Researcher: The target is a GNAT superfamily N-acetyltransferase from Actinomycetes: MSDIKIRRTVETDIPTVLKMGDDAVSWLVSQGRTGQWGEKPWTGNQAITQKMHARLTTCEFYLAEIDGEPAGALAVSREAQPYVAVAEEPELYVQFLITAGAFRGHGVGARLLAHARERAEAWGVAQVRVDCYAGDDRKLVAFYVSQGFAPIETFTVGEKNWPGQLLGYRL

The starting design is a minibinder of 69 residues: QALEEVEITVEVDGRPFTLEVWYDPEGEWQNFFYKYINRDPTPAQIRKTRAELRKALIALGLLRVSRRQ

Predicted structure:
């Protein structure tokens, strides 16, 4: 297994990130899991494409590669989304984290979260926070807990009551 | 469907902070992207401006969120 290399995402990488989303949604749907990211592909979706482009300027946006192949992506910023509780101390907020299905079991998610913690240290902030989909038997919550994150609170957002879990990691 | 944008001004420490905010008009997800137009918050002001932005988005009907009990 080759090293996971992390670099800055550039505009020409956006189609690759969208493809990772397409594959992730397709896989979730095949498992009967439509609550996290719905059923629509990302490629060709104008709002999602605009969201990914916005991350180039509003976040530190990273791409993970294994042997030159895209393996995952991470976007982090100093400001959490408005739908979570306001932090009482400075933070790095994980805005977006995806891993490529082709590299399942290669530890890409853990490596990207380690990178986020390294960036938080460099920023001199007190914590890393993230929210995730809290459905599907809390599988994503369990992943973040396995990475040393502690649950903070649950919430719902939007008219469809999307179930969320806010988690934190003290530095 | 494209993101739409709105200009929002909030007051923090007696000063106006104006943000250009992008959002999903269909409301399928509640991610917001924004940038500061007239001035950047200091590190001490970031969380205050976020709190005011959250209140403004709720007041405009662009954000619906509740804490689960």
């Amino acid at each position: 297994m080759s090293d996971i290399k992390i670099r800055r995402t550039v505009e020409t990488d956006i189609p690759t990130v969208l493809k990772m989303g397409d594959d992730a949604v397709s896989w979730l749907v095949s498992q009967g899991r439509t609550g996290q990211w719905g059923e629509k592909p990302w490629t060709g979706n104008q709002a999602i494409t605009q969201k990914m482009h916005a991350r180039l300027t509003t976040c530190e946006f990273y791409l993970a590669e294994i042997d030159g192949e895209p393996a995952g992506a991470l976007a982090v910023s100093r400001e959490a989304q408005p739908y979570v509780a306001v932090a009482e101390e400075p933070e790095l907020y994980v805005q977006f984290l995806i891993t490529a299905g082709a590299f399942r079991g290669h530890g890409v998610g853990a490596r990207l979260l380690a990178h986020a913690r390294e960036r938080a240290e460099a920023w001199g902030v007190a914590q890393v926070r993230v929210d995730c989909y809290a459905g599907d038997d809390r599988k994503l919550v369990a992943f973040y807990v396995s990475q040393g994150f502690a649950p903070i609170e649950t919430f719902t957002v939007g008219e469809k009551n999307w179930p969320g879990q806010l988690l934190g990691y003290r530095l | 469907q494209a993101l739409e944008e709105v200009e929002i001004t909030v007051e923090v420490d007696g000063r106006p902070f104006t943000l250009e905010v992008w959002y999903d008009p269909e409301g399928e997800w509640q991610n917001f992207f924004y940038k500061y137009i007239n001035r950047d918050p200091t590190p001490a002001q970031i969380r205050k401006t976020r709190a005011e932005l959250r209140k403004a988005l709720i007041a405009l009907g662009l954000l619906r969120v509740s804490r689960r009990q």

Where does it sit on the target?

Modeller: Every structure and binding effect here is computed, and none is measured. The binder's third strand and its helix meet a target loop that includes Glu79, Gln81, Pro82 and Tyr83. Its fourth strand pairs with the target's backbone at Thr154 and Thr156, while its N-terminus and Phe33 lie against a target helix running through Ala47 and Arg55. Each step is compared with the parent sequence, meaning the best design up to that point.

Researcher: What does changing the binder's arginine 67 to lysine do, in the fourth strand?

Modeller: Predicted binding is essentially unchanged. Arg67 forms a salt bridge with target Glu153, and lysine keeps that bridge while also resting against the glutamate. Either positive side chain seems to serve in this setting. The parent sequence keeps arginine.

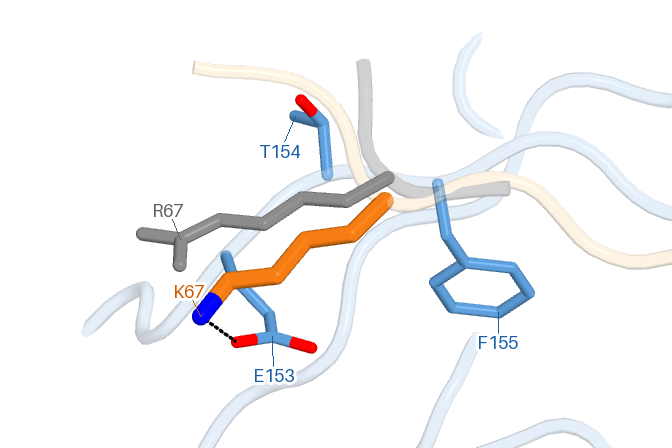
Arginine 67 to lysine, with the old side chain in gray, the new one in orange, and target Glu153, Thr154 and Phe155 in blue. Here and below, any dashes link polar atoms that lie close in one sampled model; the description keeps to bonds found in a majority of the models.

Researcher: What about glutamine 30 to asparagine, tyrosine 34 to arginine and arginine 64 to glutamate together?

Modeller: That is a large predicted loss, and none is kept. In the parent sequence, Gln30 lies against target Val157 and Gly158, Tyr34 hydrogen-bonds to target Glu79, and Arg64 bonds to target Gly158 and Asn161. The variant cannot be placed reliably, and the loss cannot be assigned to any one substitution.

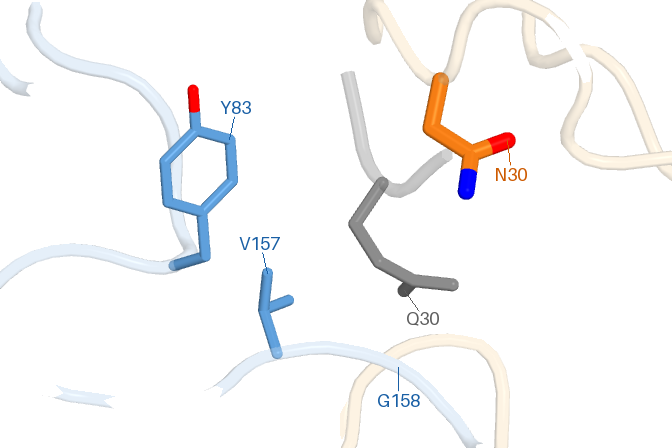
Glutamine 30 to asparagine, overlaid on the parent pose near target Tyr83, Val157 and Gly158.

Researcher: And phenylalanine 33 to tyrosine, in the third strand?

Modeller: Computed binding goes down, so Phe33 stays. Its ring nestles against Lys51, Ala54 and Arg55 of the target helix. The variant's position is uncertain, but an added hydroxyl may be hard to accommodate against the nonpolar parts of those side chains.

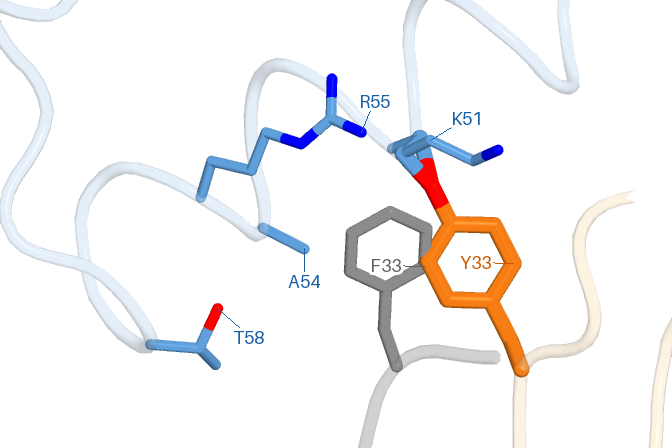
Phenylalanine 33 to tyrosine beside target Lys51, Ala54, Arg55 and Thr58.

Researcher: How does asparagine 31 to glycine fare, in the loop before that strand?

Modeller: It is expected to be a weaker binder and is dropped. Asn31 only grazes target Lys51, Gln81 and Tyr83, and the variant has no dependable pose, so contacts explain little. Glycine may make the loop too flexible.

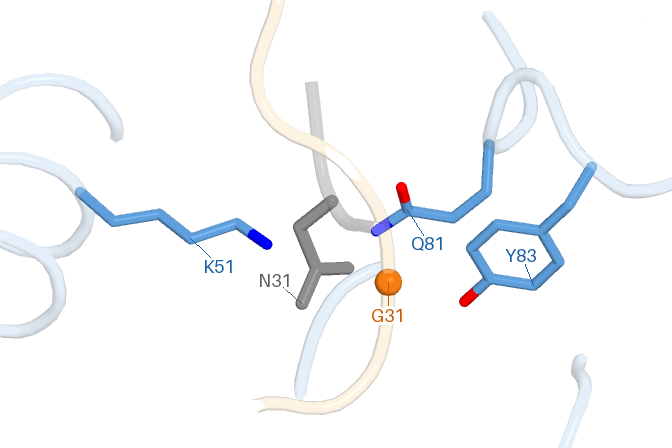
Asparagine 31 to glycine near target Lys51, Gln81 and Tyr83.

Researcher: Suppose a step combines glutamine 1 to valine, arginine 50 to lysine and arginine 68 to lysine.

Modeller: Predicted binding is sharply reduced, and the parent sequence stands. Gln1 and Arg68 make backbone hydrogen bonds with target Ala47 and Thr154 respectively, while Arg50 leans from the binder's helix onto target Glu79. Both lysines preserve charge, so side-chain shape may matter, but with no trustworthy arrangement for the variant the cause stays open.

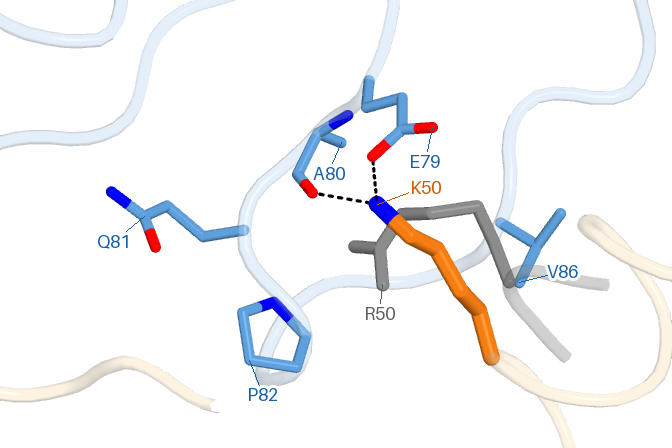
Arginine 50 to lysine with target Glu79, Gln81, Pro82 and Val86.

Researcher: What happens with the loop substitution glutamate 28 to tryptophan?

Modeller: Computed binding stays about level. Glu28's salt bridge with target Lys40 gives way to ring contact with target Trp37 and Gly38, and the binder shifts. Its Arg54 gains a salt bridge with target Glu153, while its N-terminus loses hydrogen bonds to target Ala47 and Gln50. These changes plausibly cancel, and Glu28 remains.

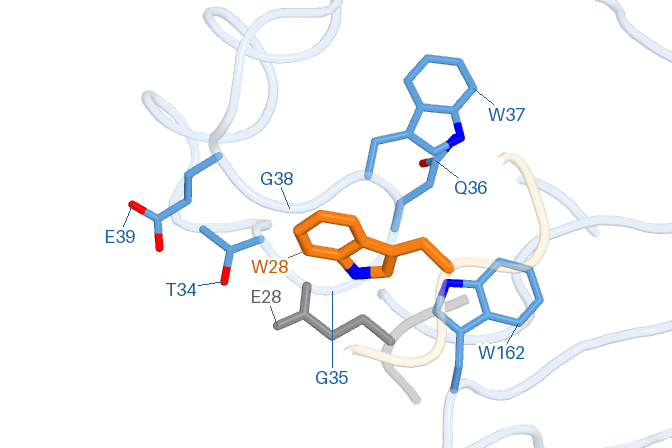
Glutamate 28 to tryptophan near target Trp37 and Gly38, with the old binder overlaid on the new pose.

Researcher: And serine 66 to tyrosine, in the fourth strand?

Modeller: There is no clear predicted gain or loss, so serine stays. Either residue pairs with target Thr156 through the backbone, which probably explains why the side chain matters little. A new salt bridge between binder Arg64 and target Glu159 brings no evident benefit.

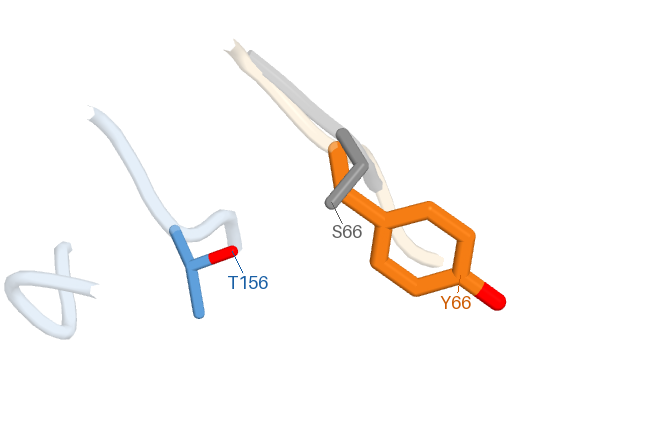
Serine 66 to tyrosine beside target Thr156.

Researcher: What does leucine 57 to valine do in the helix?

Modeller: The variant is predicted to bind worse and is set aside. Leu57 makes a hydrophobic contact with target Pro82. Valine is shorter and less suited to a helix, so it may fall short of the proline or unsettle the fold, though no reliable structure shows which.

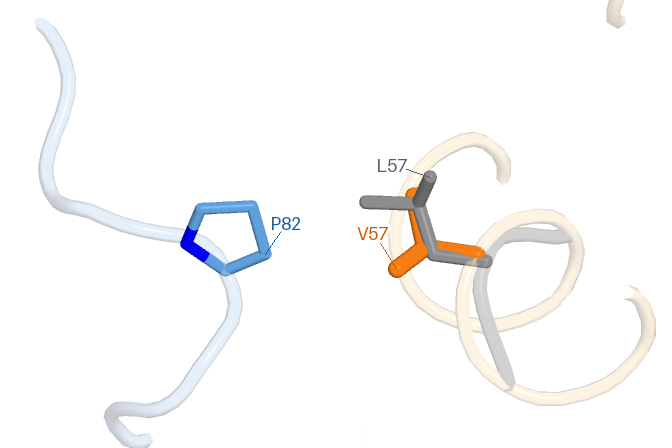
Leucine 57 to valine, overlaid on the parent pose beside target Pro82.

Researcher: How about leucine 3 to glutamine, phenylalanine 32 to asparagine and tyrosine 34 to arginine?

Modeller: Computed binding goes down steeply, and all three are discarded. Leu3 covers target Ala47 and Gln50, Phe32 sits against target Pro82, and Tyr34 against target Glu79. The new contacts are uncertain, but trading hydrophobic and aromatic side chains for strongly polar ones probably removes useful packing.

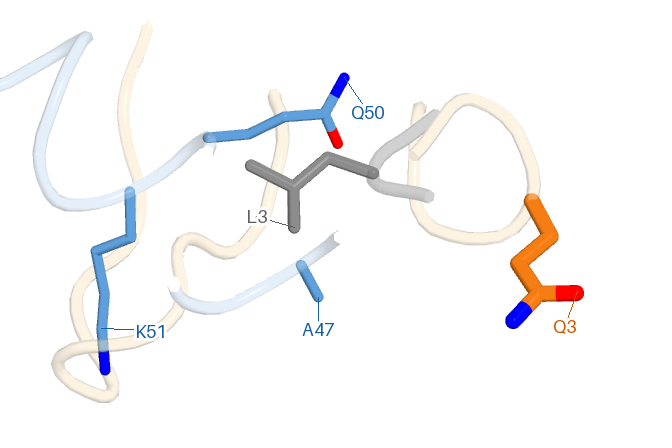
Leucine 3 to glutamine, overlaid on the parent pose near target Ala47, Gln50 and Lys51.

Researcher: And glutamine 1 to arginine, leucine 3 to tyrosine and arginine 64 to isoleucine, all in loops?

Modeller: This step gives a predicted loss and is not carried forward. Gln1 and Leu3 contact the target helix, and Arg64's side chain donates hydrogen bonds to target Gly158 and Asn161, which isoleucine's cannot do. The variant's placement is unresolved, and either end of the binder could be responsible.

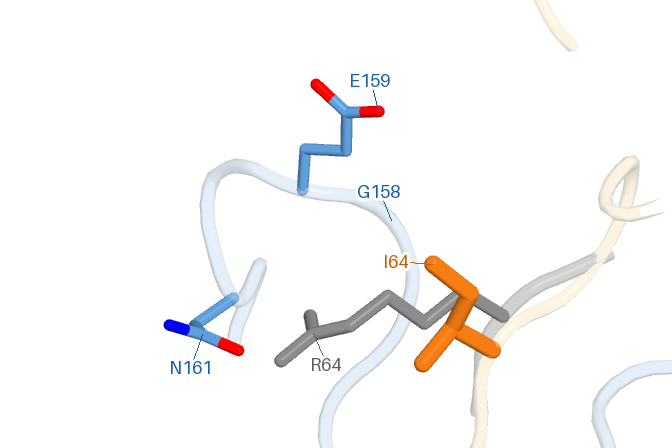
Arginine 64 to isoleucine, overlaid on the parent pose near target Gly158, Glu159 and Asn161.

Researcher: What does tyrosine 34 to arginine do alone?

Modeller: Predicted binding is reduced, so the substitution is not kept. Tyr34 both touches and hydrogen-bonds to target Glu79. Arginine might seem a natural partner for glutamate, yet it yields no convincing pose, suggesting that an aromatic ring matters more here than opposite charge. Both combinations containing this substitution fare worse still, so their other changes probably add to the cost.

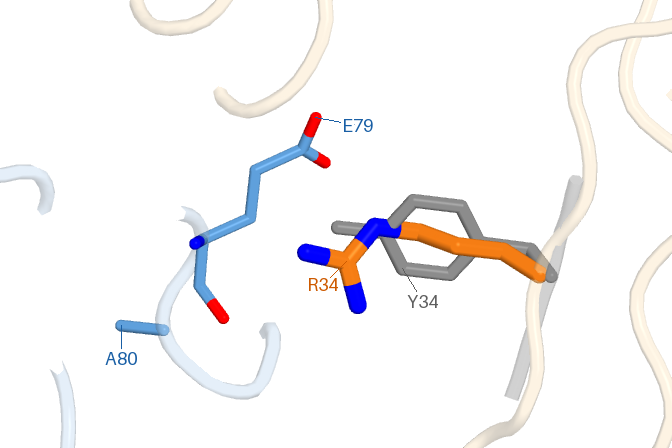
Tyrosine 34 to arginine, overlaid on the parent pose beside target Glu79 and Ala80.

Researcher: Along the same strand, what about tyrosine 36 to asparagine?

Modeller: That is expected to be a much weaker binder, and Tyr36 is retained. It too lies against target Glu79 and hydrogen-bonds to it. Where the variant sits is unclear, but asparagine is probably too short to reproduce either interaction.

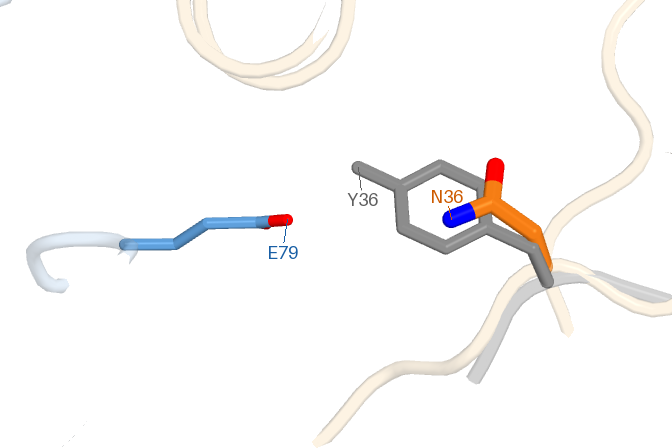
Tyrosine 36 to asparagine, overlaid on the parent pose beside target Glu79.

Researcher: And arginine 47 to glutamine, in the helix?

Modeller: Computed binding goes up, and this becomes the parent sequence. Arg47 contacts target Ala87, Glu88 and Glu89, with a hydrogen bond to the Ala87 backbone. Glutamine keeps only the packing against Ala87 and Glu89, while binder Ala51 now meets target Val86. A smaller side chain may let the helix settle more comfortably, though the contacts do not fully explain the gain.

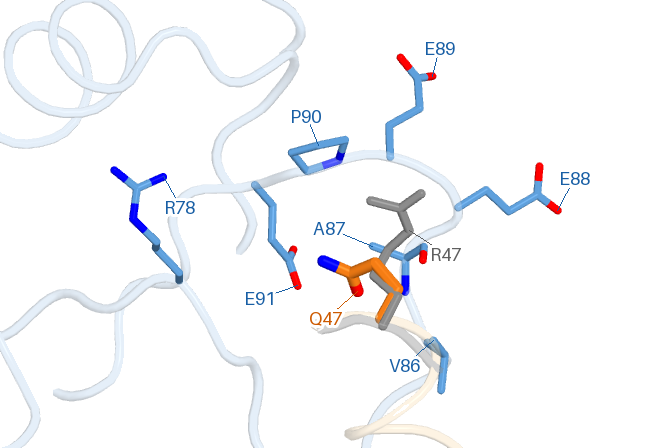
Arginine 47 to glutamine with target Val86, Ala87, Glu88 and Glu89.

Researcher: What happens with tyrosine 34 to tryptophan?

Modeller: It brings a large predicted gain and is carried forward. In the current parent sequence, Tyr34 rests on target Glu79 without a hydrogen bond. Tryptophan makes that bond and extends over target Gln81 and Pro82. Elsewhere, binder Asp24 reaches target Ala47, and binder Gln47 replaces Ala51 against target Val86. A broad ring carrying a hydrogen-bond donor seems to suit this spot, which also fits the loss with arginine.

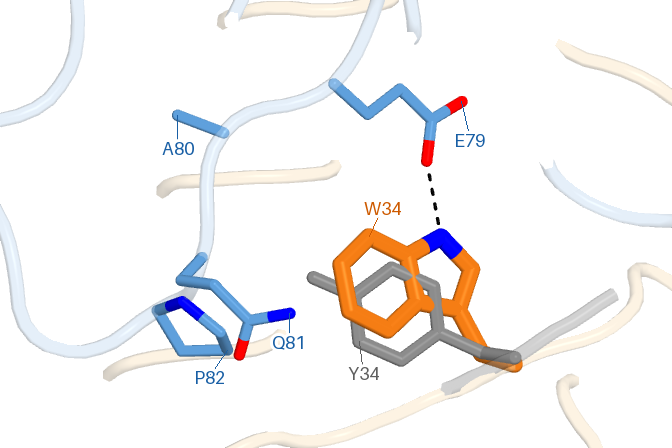
Tyrosine 34 to tryptophan with target Glu79, Ala80, Gln81 and Pro82.

Researcher: How does arginine 67 to lysine fare in this parent sequence?

Modeller: Here it is predicted to bind far worse, so Arg67 stays. Arginine lies against target Glu153 and forms a salt bridge, whereas lysine finds no lasting partner. The binder shifts, gaining loop contacts with target Trp37, Lys51 and Lys160 but losing N-terminal contacts with target Gln46, Ala47 and Gln50. The same substitution is neutral in the starting design, so its effect appears to depend on the surrounding sequence.

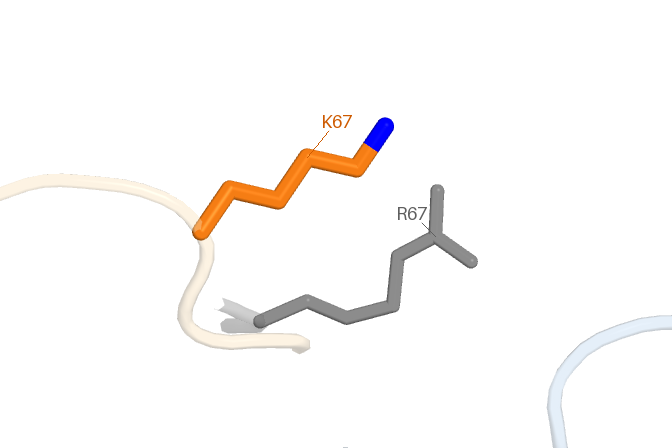
Arginine 67 to lysine, with the old binder overlaid on the new pose.

Researcher: What about glycine 27 to aspartate, tryptophan 29 to arginine and asparagine 31 to glutamine, within one loop?

Modeller: Predicted binding is improved, and all three enter the parent sequence. Gly27 has no stable contact, whereas Asp27 forms a salt bridge with target Lys51. Trp29 lies against target Trp42, Ile48 and Lys51; Arg29 instead meets target Tyr83 and Trp162, hydrogen-bonds to Tyr83 and the backbone of target Asp131, and forms a salt bridge with that aspartate. Gln31 trades Asn31's hydrogen bond to target Tyr83 for packing against Gln81 and Tyr83, and binder Glu28 gains contact with target Lys160. Better charge matching is a plausible reason, but no single substitution can take the credit.

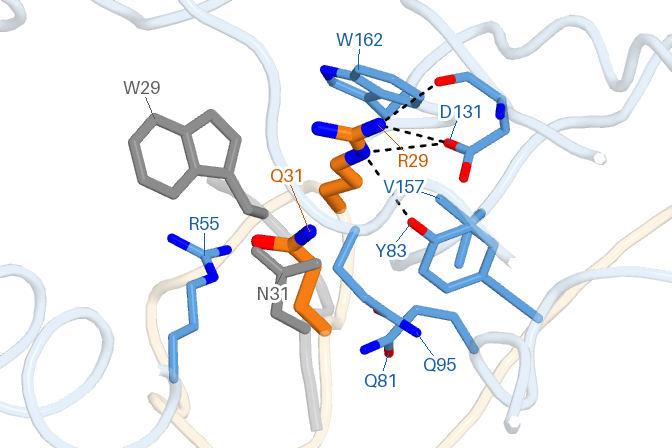
Tryptophan 29 to arginine and asparagine 31 to glutamine with target Gln81, Tyr83, Asp131 and Trp162.

Researcher: And arginine 15 to glutamine, arginine 64 to asparagine and arginine 68 to alanine?

Modeller: Predicted binding is about the same, and the parent sequence stands. Position 15, in the binder's second strand, has no persistent target contact with either residue. Asn64 loses packing against target Gly158 but keeps the backbone hydrogen bond, and Ala68 keeps its backbone bond to target Thr154 while also touching that residue. The backbone seems to do most of the work at these two positions.

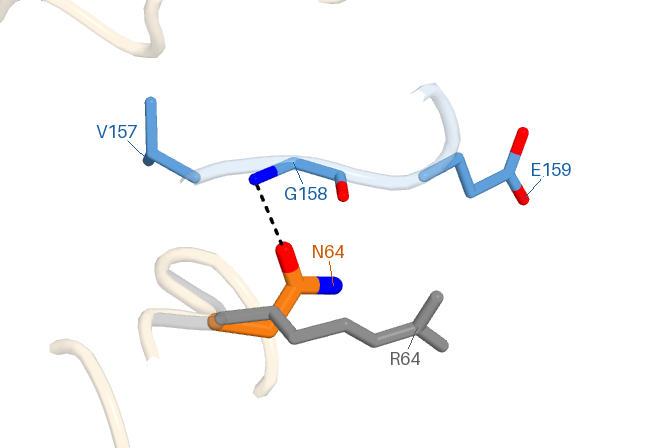
Arginine 64 to asparagine near target Val157, Gly158 and Glu159.

Researcher: Which design comes out best overall?

Modeller: It carries glycine 27 to aspartate, tryptophan 29 to arginine, asparagine 31 to glutamine, tyrosine 34 to tryptophan and arginine 47 to glutamine. Its interface is modelled with confidence, and it is expected to be a much stronger binder than the starting design: QALEEVEITVEVDGRPFTLEVWYDPEDERQQFFWKYINRDPTPAQIQKTRAELRKALIALGLLRVSRRQ

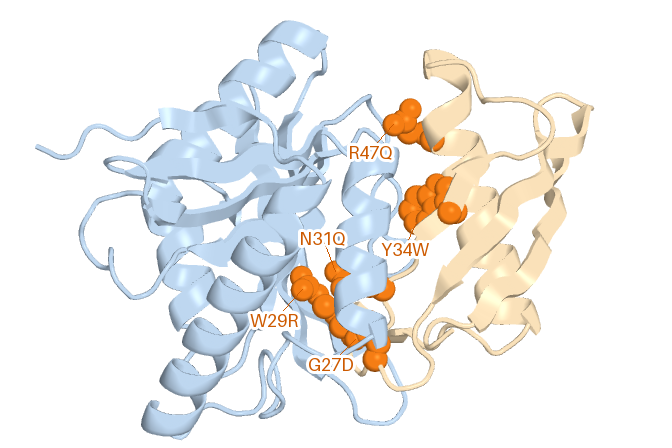
The final complex, with the target pale blue, the binder pale orange, and side chains that differ from the start as orange spheres.

Researcher: So what does this target want from a binder?

Modeller: The predictions favor aromatic hydrogen-bond donors around target Glu79, namely tryptophan at binder position 34 and tyrosine at 36. They favor hydrophobic cover for target Pro82, supplied by Leu57 alongside Phe32, and phenylalanine at 33 against the target helix. Glutamine is preferred to arginine at 47. Asp27, Arg29 and Gln31 are favored as a group, placing opposite charges by target Lys51 and Asp131.

Along target Thr154 to Gly158, backbone pairing leaves some freedom at binder positions 64, 66 and 68, but arginine is the safer choice at 67, facing target Glu153. The predictions argue against shortening the side chains at 36 or 57, adding a hydroxyl at 33, putting glycine at 31, or giving up the ring at 34 for a positive charge.